# Reshaping a nanobody against a bacterial thioredoxin-like protein

The starting design is a 121-residue nanobody that sits across helices and loops of its target, a bacterial thioredoxin-like fold domain-containing protein.

Target sequence: MVKVEVFSSPGCGKCAQAKNMLKTIVEEMGQGRITWRDVNILEEMDYAVELGVMSSPAIAIDGKLAFSSLPSPDKLRTELGKRLV

Starting nanobody: EVQLVESGGRLVRTGGSLRLSCAASGFTFSRSVMGWFRQAPGKEREVVAAIDGGGNIIWHADFVKGRFTISRDNAKNTVYLQMNSLKPEDTAVYYCAAFLVDDDGYGYWYWGQGTQVTVSS

Here is the predicted structure of the unmutated complex.
Amino acid sequence: MVKVEVFSSPGCGKCAQAKNMLKTIVEEMGQGRITWRDVNILEEMDYAVELGVMSSPAIAIDGKLAFSSLPSPDKLRTELGKRLV
Amino acid sequence: EVQLVESGGRLVRTGGSLRLSCAASGFTFSRSVMGWFRQAPGKEREVVAAIDGGGNIIWHADFVKGRFTISRDNAKNTVYLQMNSLKPEDTAVYYCAAFLVDDDGYGYWYWGQGTQVTVSS
Repeated sequence: MVKVEVFSSPGCGKCAQAKNMLKTIVEEMGQGRITWRDVNILEEMDYAVELGVMSSPAIAIDGKLAFSSLPSPDKLRTELGKRLV
Repeated sequence: EVQLVESGGRLVRTGGSLRLSCAASGFTFSRSVMGWFRQAPGKEREVVAAIDGGGNIIWHADFVKGRFTISRDNAKNTVYLQMNSLKPEDTAVYYCAAFLVDDDGYGYWYWGQGTQVTVSS
């Protein structure tokens, strides 16, 4: 089970569209093998800082920071593909 | 304009204590995550402690756990770092920092100019 966590702040209209697109990719590729969690940095600031999140939005995979900004769909697919082998 | 002004850095002996202060302006302080970073000569800047807007969620790095305490006073727009049991390896420039979100929803840490803390043997 691969855990994908997206760190973001409230009130992001553009972030929401990008996050929804990436969520769709995760659900498509995962086939029940990937969990997706939206993390509100303001409510889980300690967890975000612990992982080294220095900007938002950001993505952690399996509890480690993978992208310090939202990746392109192709980059996300590539990185998730490595873990679904 | 965002301004973060640190004060209180000075020379102290090993085992001593020091309290840093940071006056903040130009943003909604009570709703912002605040933190302290430090940078020693020849090293990368590292996060020391962070605190949420309400003061309810607090994080301290393992290397300062039990010795340093972050706190805030929202009435004074000020964040503090109480530093106890100081060691020579705590010598660094300490930066007050705020995690701020722009109009598009992207968030970044912003730092002040720093205050020098020097711990002697």

Numbering is sequential along each chain, with no antibody scheme. The nanobody's V33 (CDR1), V47 (framework) and A50, I57 and W59 (CDR2) cover the target's E43–E50 stretch, while its F37 and W109 meet target M54. In CDR3, F99 rests against target I41 and S55, D104 forms a salt bridge with target K14, and the G107 backbone hydrogen-bonds to target S56.

All structures and outcomes here are predictions, with no binding measurements behind them. Each mutant is compared with the baseline, the best design so far, and every substitution is in the nanobody.

## A50W, F99E and V101W

With A50W, F99E and V101W, the modelled interaction gets much weaker. The original residues touch target M45, I41, S55 and S9. Added bulk and charge may disrupt that fit, but the mutant cannot be placed reliably.

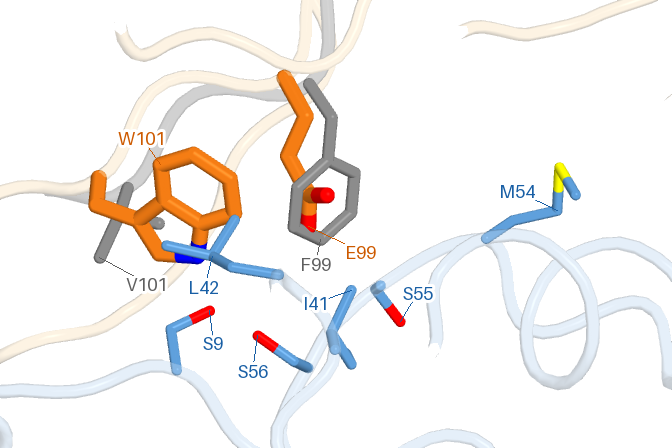
F99E and V101W laid onto the earlier pose near target S9, I41 and S55, with old side chains gray, new ones orange and target residues blue. Dashes in these pictures mark polar contacts in a single prediction; the description keeps to bonds found in a majority of the models.

## I57P, D104Y and G105Y

Combining I57P, D104Y and G105Y weakens the modelled interaction. Tyrosine cannot keep D104's salt bridge to target K14, and proline may distort CDR2, though the pose is too uncertain to establish a cause.

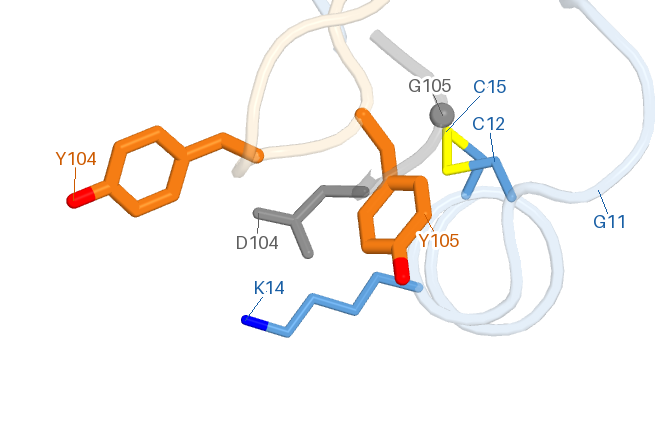
G105Y and D104Y beside target G11, C12, K14 and C15.

## V33G

V33G strengthens the modelled interaction and becomes the baseline. Without its side chain, this CDR1 position only grazes target M45. Nanobody A50 and I57 also release M45, while F99 takes it up and leaves target S55. Removing valine may give neighbors room to settle.

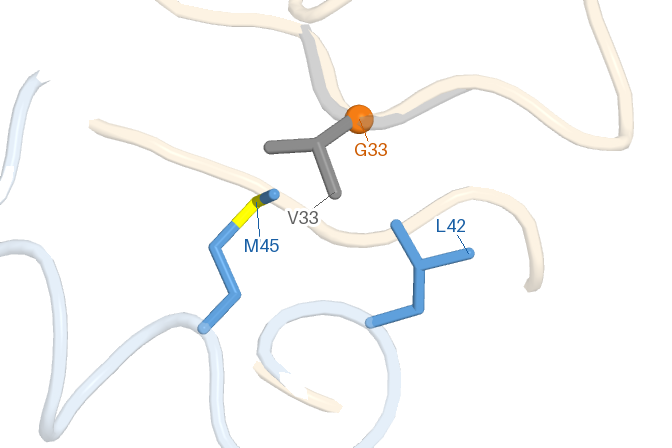
V33G beside target L42 and M45.

## G54S, G107S and Y108K

The modelled interaction gets stronger with G54S, G107S and Y108K, and all are carried forward. In CDR3, S107 keeps the backbone pairing with target S56 and hydrogen-bonds to target S9 and S56, while G105 gains a backbone bond to target G13. K108 largely gives up tyrosine's contact with target S55, and nanobody S54 has no steady partner. The new bonds may help, but no substitution can be credited alone.

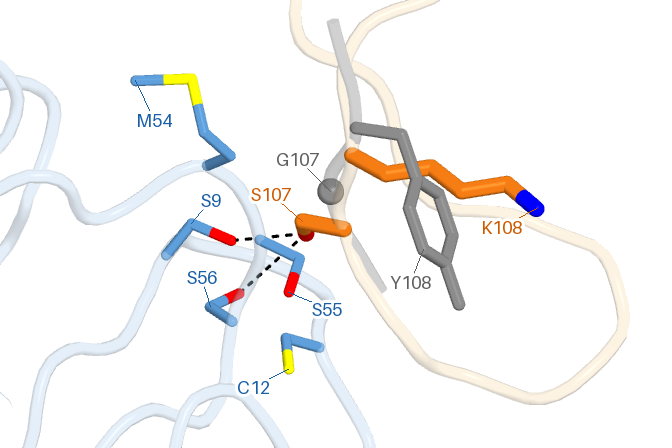
G107S and Y108K near target S9, M54, S55 and S56.

## I51L

I51L makes the modelled interaction much weaker. This CDR2 isoleucine only brushes target M45, and leucine makes no lasting contact. So small a contact change does not explain the loss.

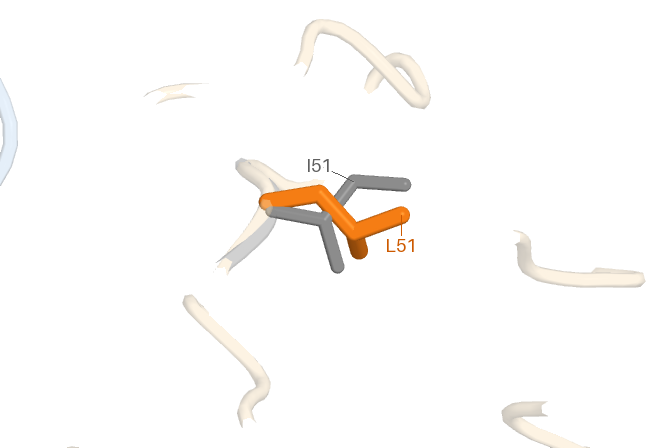
I51L with the old nanobody laid onto the new pose and no target residue close enough to draw.

## F99L

F99L leaves the modelled interaction about the same, so phenylalanine stays. Leucine trades target I41 and S55 for target L42, perhaps replacing one hydrophobic contact with a comparable one.

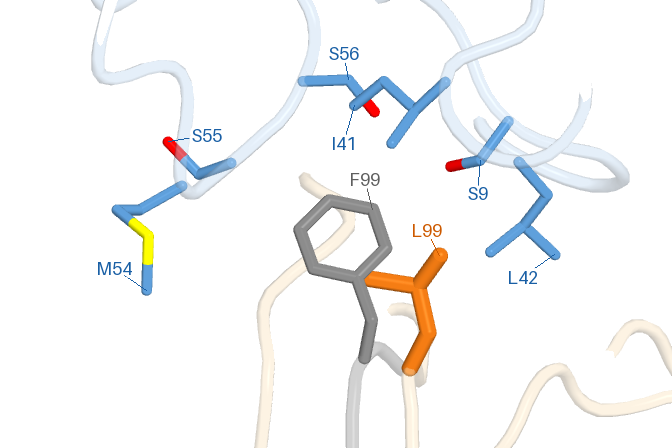
F99L among target I41, L42, M54 and S55.

## I57N, Y106Q and K108F

Together, I57N, Y106Q and K108F give a weaker modelled interaction. Nanobody N57 bonds to the backbone of target E43 but loses isoleucine's contact with target M45. Q106 keeps target P57 and loses target K14, while F108 hardly reaches the surface. G105's backbone bonds to target G13 and K14 also disappear, which may contribute.

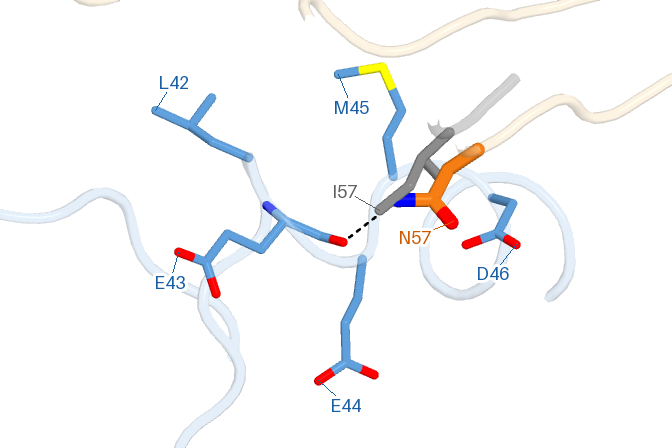
I57N beside target E43, M45 and D46.

## G33V, F99L and S107G

The modelled interaction is essentially unchanged by G33V, F99L and S107G, and the baseline stands. V33 now reaches target P10 and L42, L99 moves to target S9, and G107 loses serine's hydroxyl but still pairs with target S56. Valine's return carries no net cost here, possibly because the other substitutions offset it.

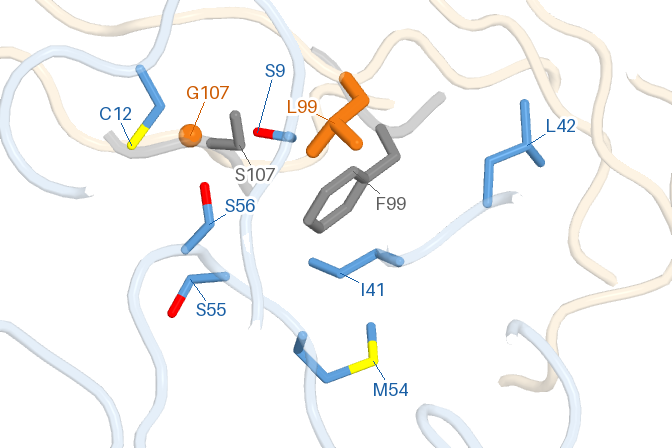
S107G and F99L near target S9, I41, L42 and S56.

## F99L, S107A and K108Y

Introducing F99L, S107A and K108Y weakens the modelled interaction. The pose shifts, with L99 lying against target L42 and M45 and Y108 only skimming the surface. A107 lacks serine's bond to target S9, and G105 exchanges target G13 and K14 for S9, suggesting a less favorable seat for CDR3.

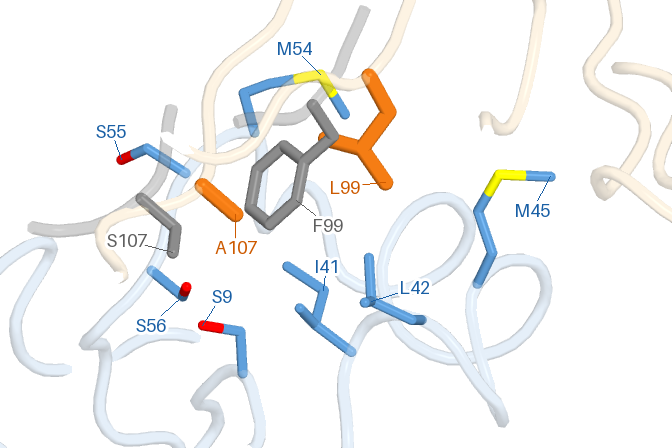
F99L and S107A near target S9, L42, M45 and S56.

## R31T, S32N and S107G

R31T, S32N and S107G make the modelled interaction stronger, and this mutant becomes the baseline. In CDR1, T31 loses arginine's faint contact with target L42, and position 32 still has no steady partner. G107 keeps the backbone pairing with target S56 but gives up target S9, while F99 leaves target I41. These contacts do not explain the gain.

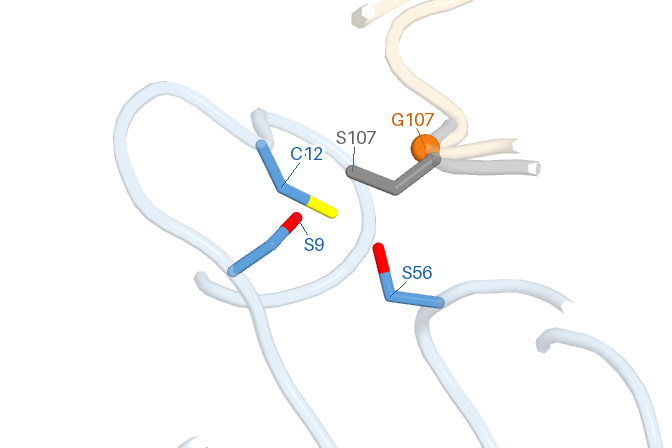
S107G beside target S9, C12 and S56.

## N32S, I57P and F99L

With N32S, I57P and F99L, the modelled interaction becomes far weaker. Proline loses isoleucine's contact with target E43, although L99 picks up target I41 and L42, and S32 remains unengaged. Nanobody F37, W59 and Y106 lose target M54, V49 and L70, respectively. Proline's constrained backbone is a plausible cause, but it is not tested alone.

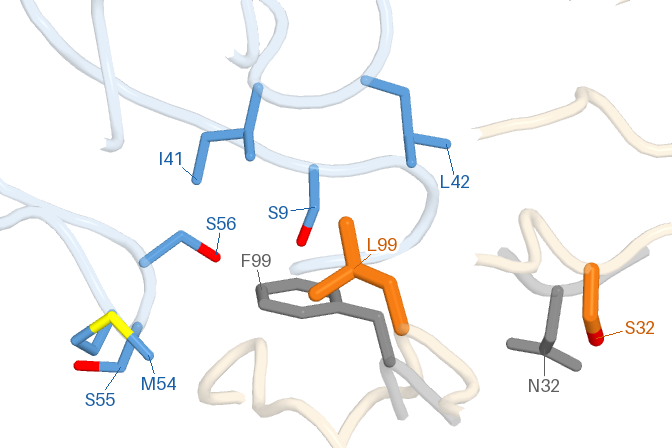
F99L and N32S with target S9, I41, L42 and S55.

## G105L

The modelled interaction gets weaker with G105L. Leucine preserves the backbone bonds to target G13 and K14 and adds packing against G13, yet nanobody V47 and W59 lose target M45. Glycine's flexibility may suit this part of CDR3 better than extra contact does.

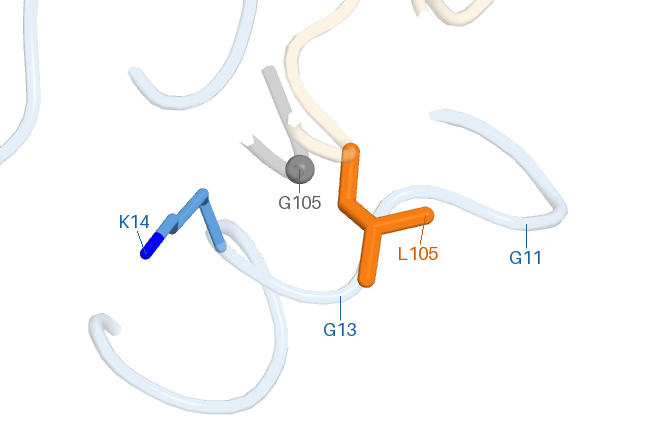
G105L beside target G11, G13 and K14.

## V101Y, G107S and K108Y

V101Y, G107S and K108Y greatly weaken the modelled interaction. Where V101 fits against target G11 and C12, tyrosine lies against target S9 and L42. S107 regains its bond to target S9, Y108 adds little contact, and W59 loses its hydrogen bond to target D46. The large ring at 101 may not fit valine's niche.

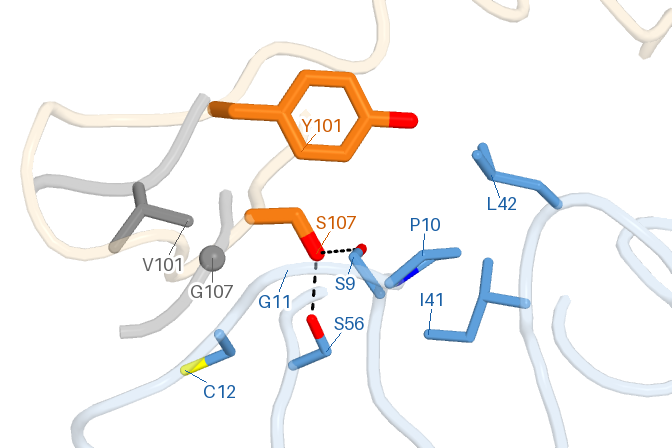
G107S and V101Y near target S9, G11, C12 and S56.

## G105M, Y106V and G107L

A much weaker modelled interaction follows G105M, Y106V and G107L. The pose shifts, and M105 touches target C12 instead of bonding to target G13 and K14. V106 loses the aromatic ring's packing against target K14, P57 and L70, while L107 presses against target S9 and S56. Any of these changes could contribute.

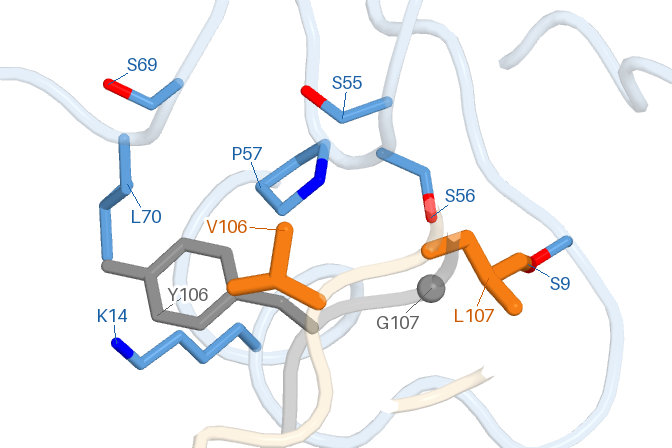
G107L and Y106V near target K14, S56, P57 and L70.

## G33I, V101Y and K108Y

The mutant carrying G33I, V101Y and K108Y has a far weaker modelled interaction. I33 gains packing against target L42 and M45, as does Y108 against target S55. However, Y101 again leaves target G11 and C12, and G107 loses some hydrogen bonding to target S56. The added contacts apparently cannot make up for a disturbed loop.

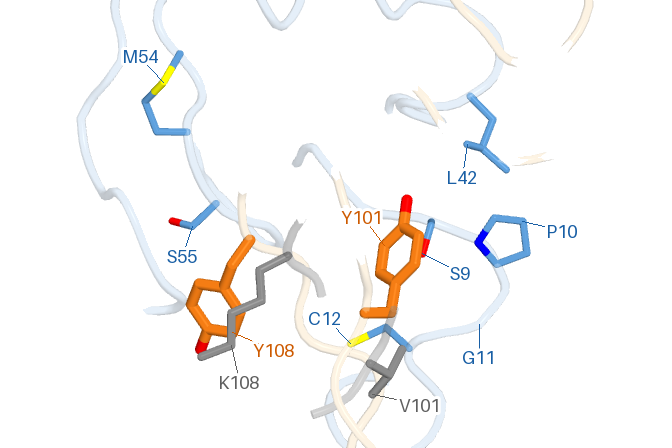
V101Y and K108Y near target S9, G11, C12 and S55.

## G107L

On its own, G107L makes the modelled interaction much weaker. Leucine keeps the backbone pairing with target S56 and reaches target S9 and I41, but nanobody V47, A50 and W59 all lose target M45. Bulk here may lever another part of the interface out of place.

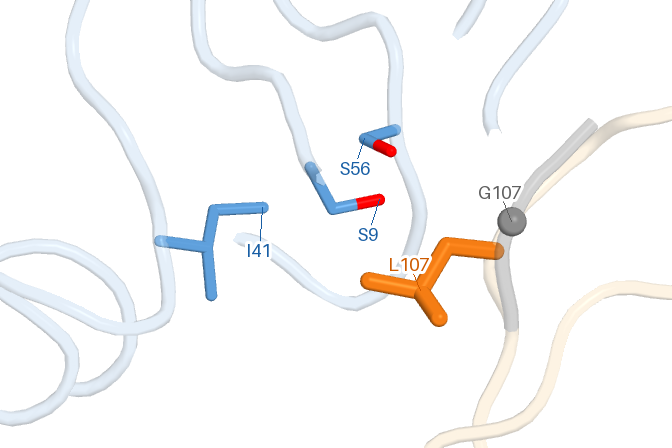
G107L beside target S9, I41 and S56.

## I51L on the current baseline

Repeating I51L leaves the modelled interaction far weaker. A faint contact with target L42 vanishes, W59 loses its bond to target D46, and Y106 leaves target L70. Since I51 has so little direct contact, its beta-branched shape may matter for supporting CDR2.

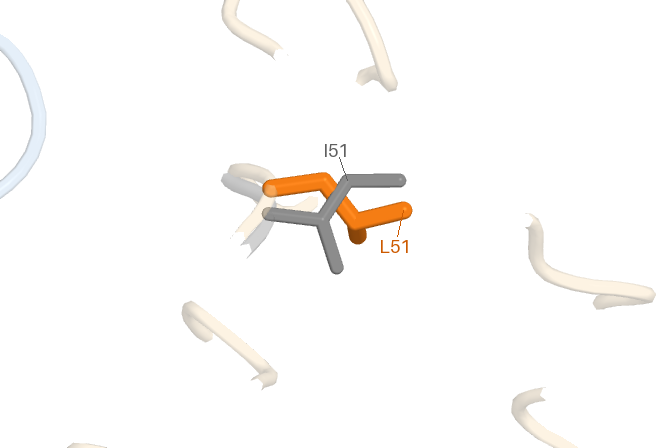
I51L, with no target residue near enough to be shown.

## The resulting design

The best design emerges from the R31T, S32N and S107G mutant. Relative to the start it carries R31T, S32N, V33G, G54S and Y108K, with glycine restored at 107, and its modelled interaction is much stronger.

Final nanobody: EVQLVESGGRLVRTGGSLRLSCAASGFTFSTNGMGWFRQAPGKEREVVAAIDGSGNIIWHADFVKGRFTISRDNAKNTVYLQMNSLKPEDTAVYYCAAFLVDDDGYGKWYWGQGTQVTVSS

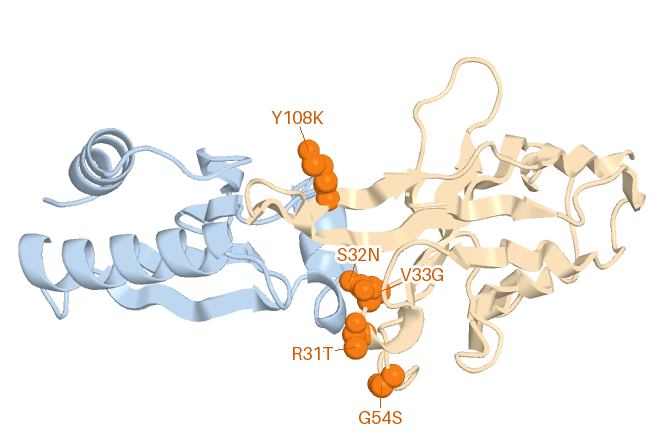
The whole final complex, with the target pale blue, the nanobody pale orange and side chains that differ from the start as orange spheres.

## What this target wants

The predictions favor a CDR3 that brings its backbone close to the target, with G105 bonding to target G13 and K14 and G107 pairing with target S56. Serine is also workable at 107. Around these anchors, they favor compact V101 against target G11 and C12, aromatic Y106 across target K14, P57 and L70, and a hydrophobic residue at 99, where leucine alone roughly matches phenylalanine.

Hydrophobic side chains carry much of the remaining interface. Nanobody F37 and W109 meet target M54, while V47, A50 and W59 surround target M45. W59 also hydrogen-bonds to target D46, and I57 rests against target E43. Nanobody D62 lies near the like-charged target D46, a possible liability that remains untested.

Glycine at nanobody position 33 is the only predicted gain traced to a single substitution. The predictions argue most clearly against leucine at 51, 105 or 107. Proline at 57 and large aromatics at 101 also look unfavorable, though that evidence comes only from combined substitutions.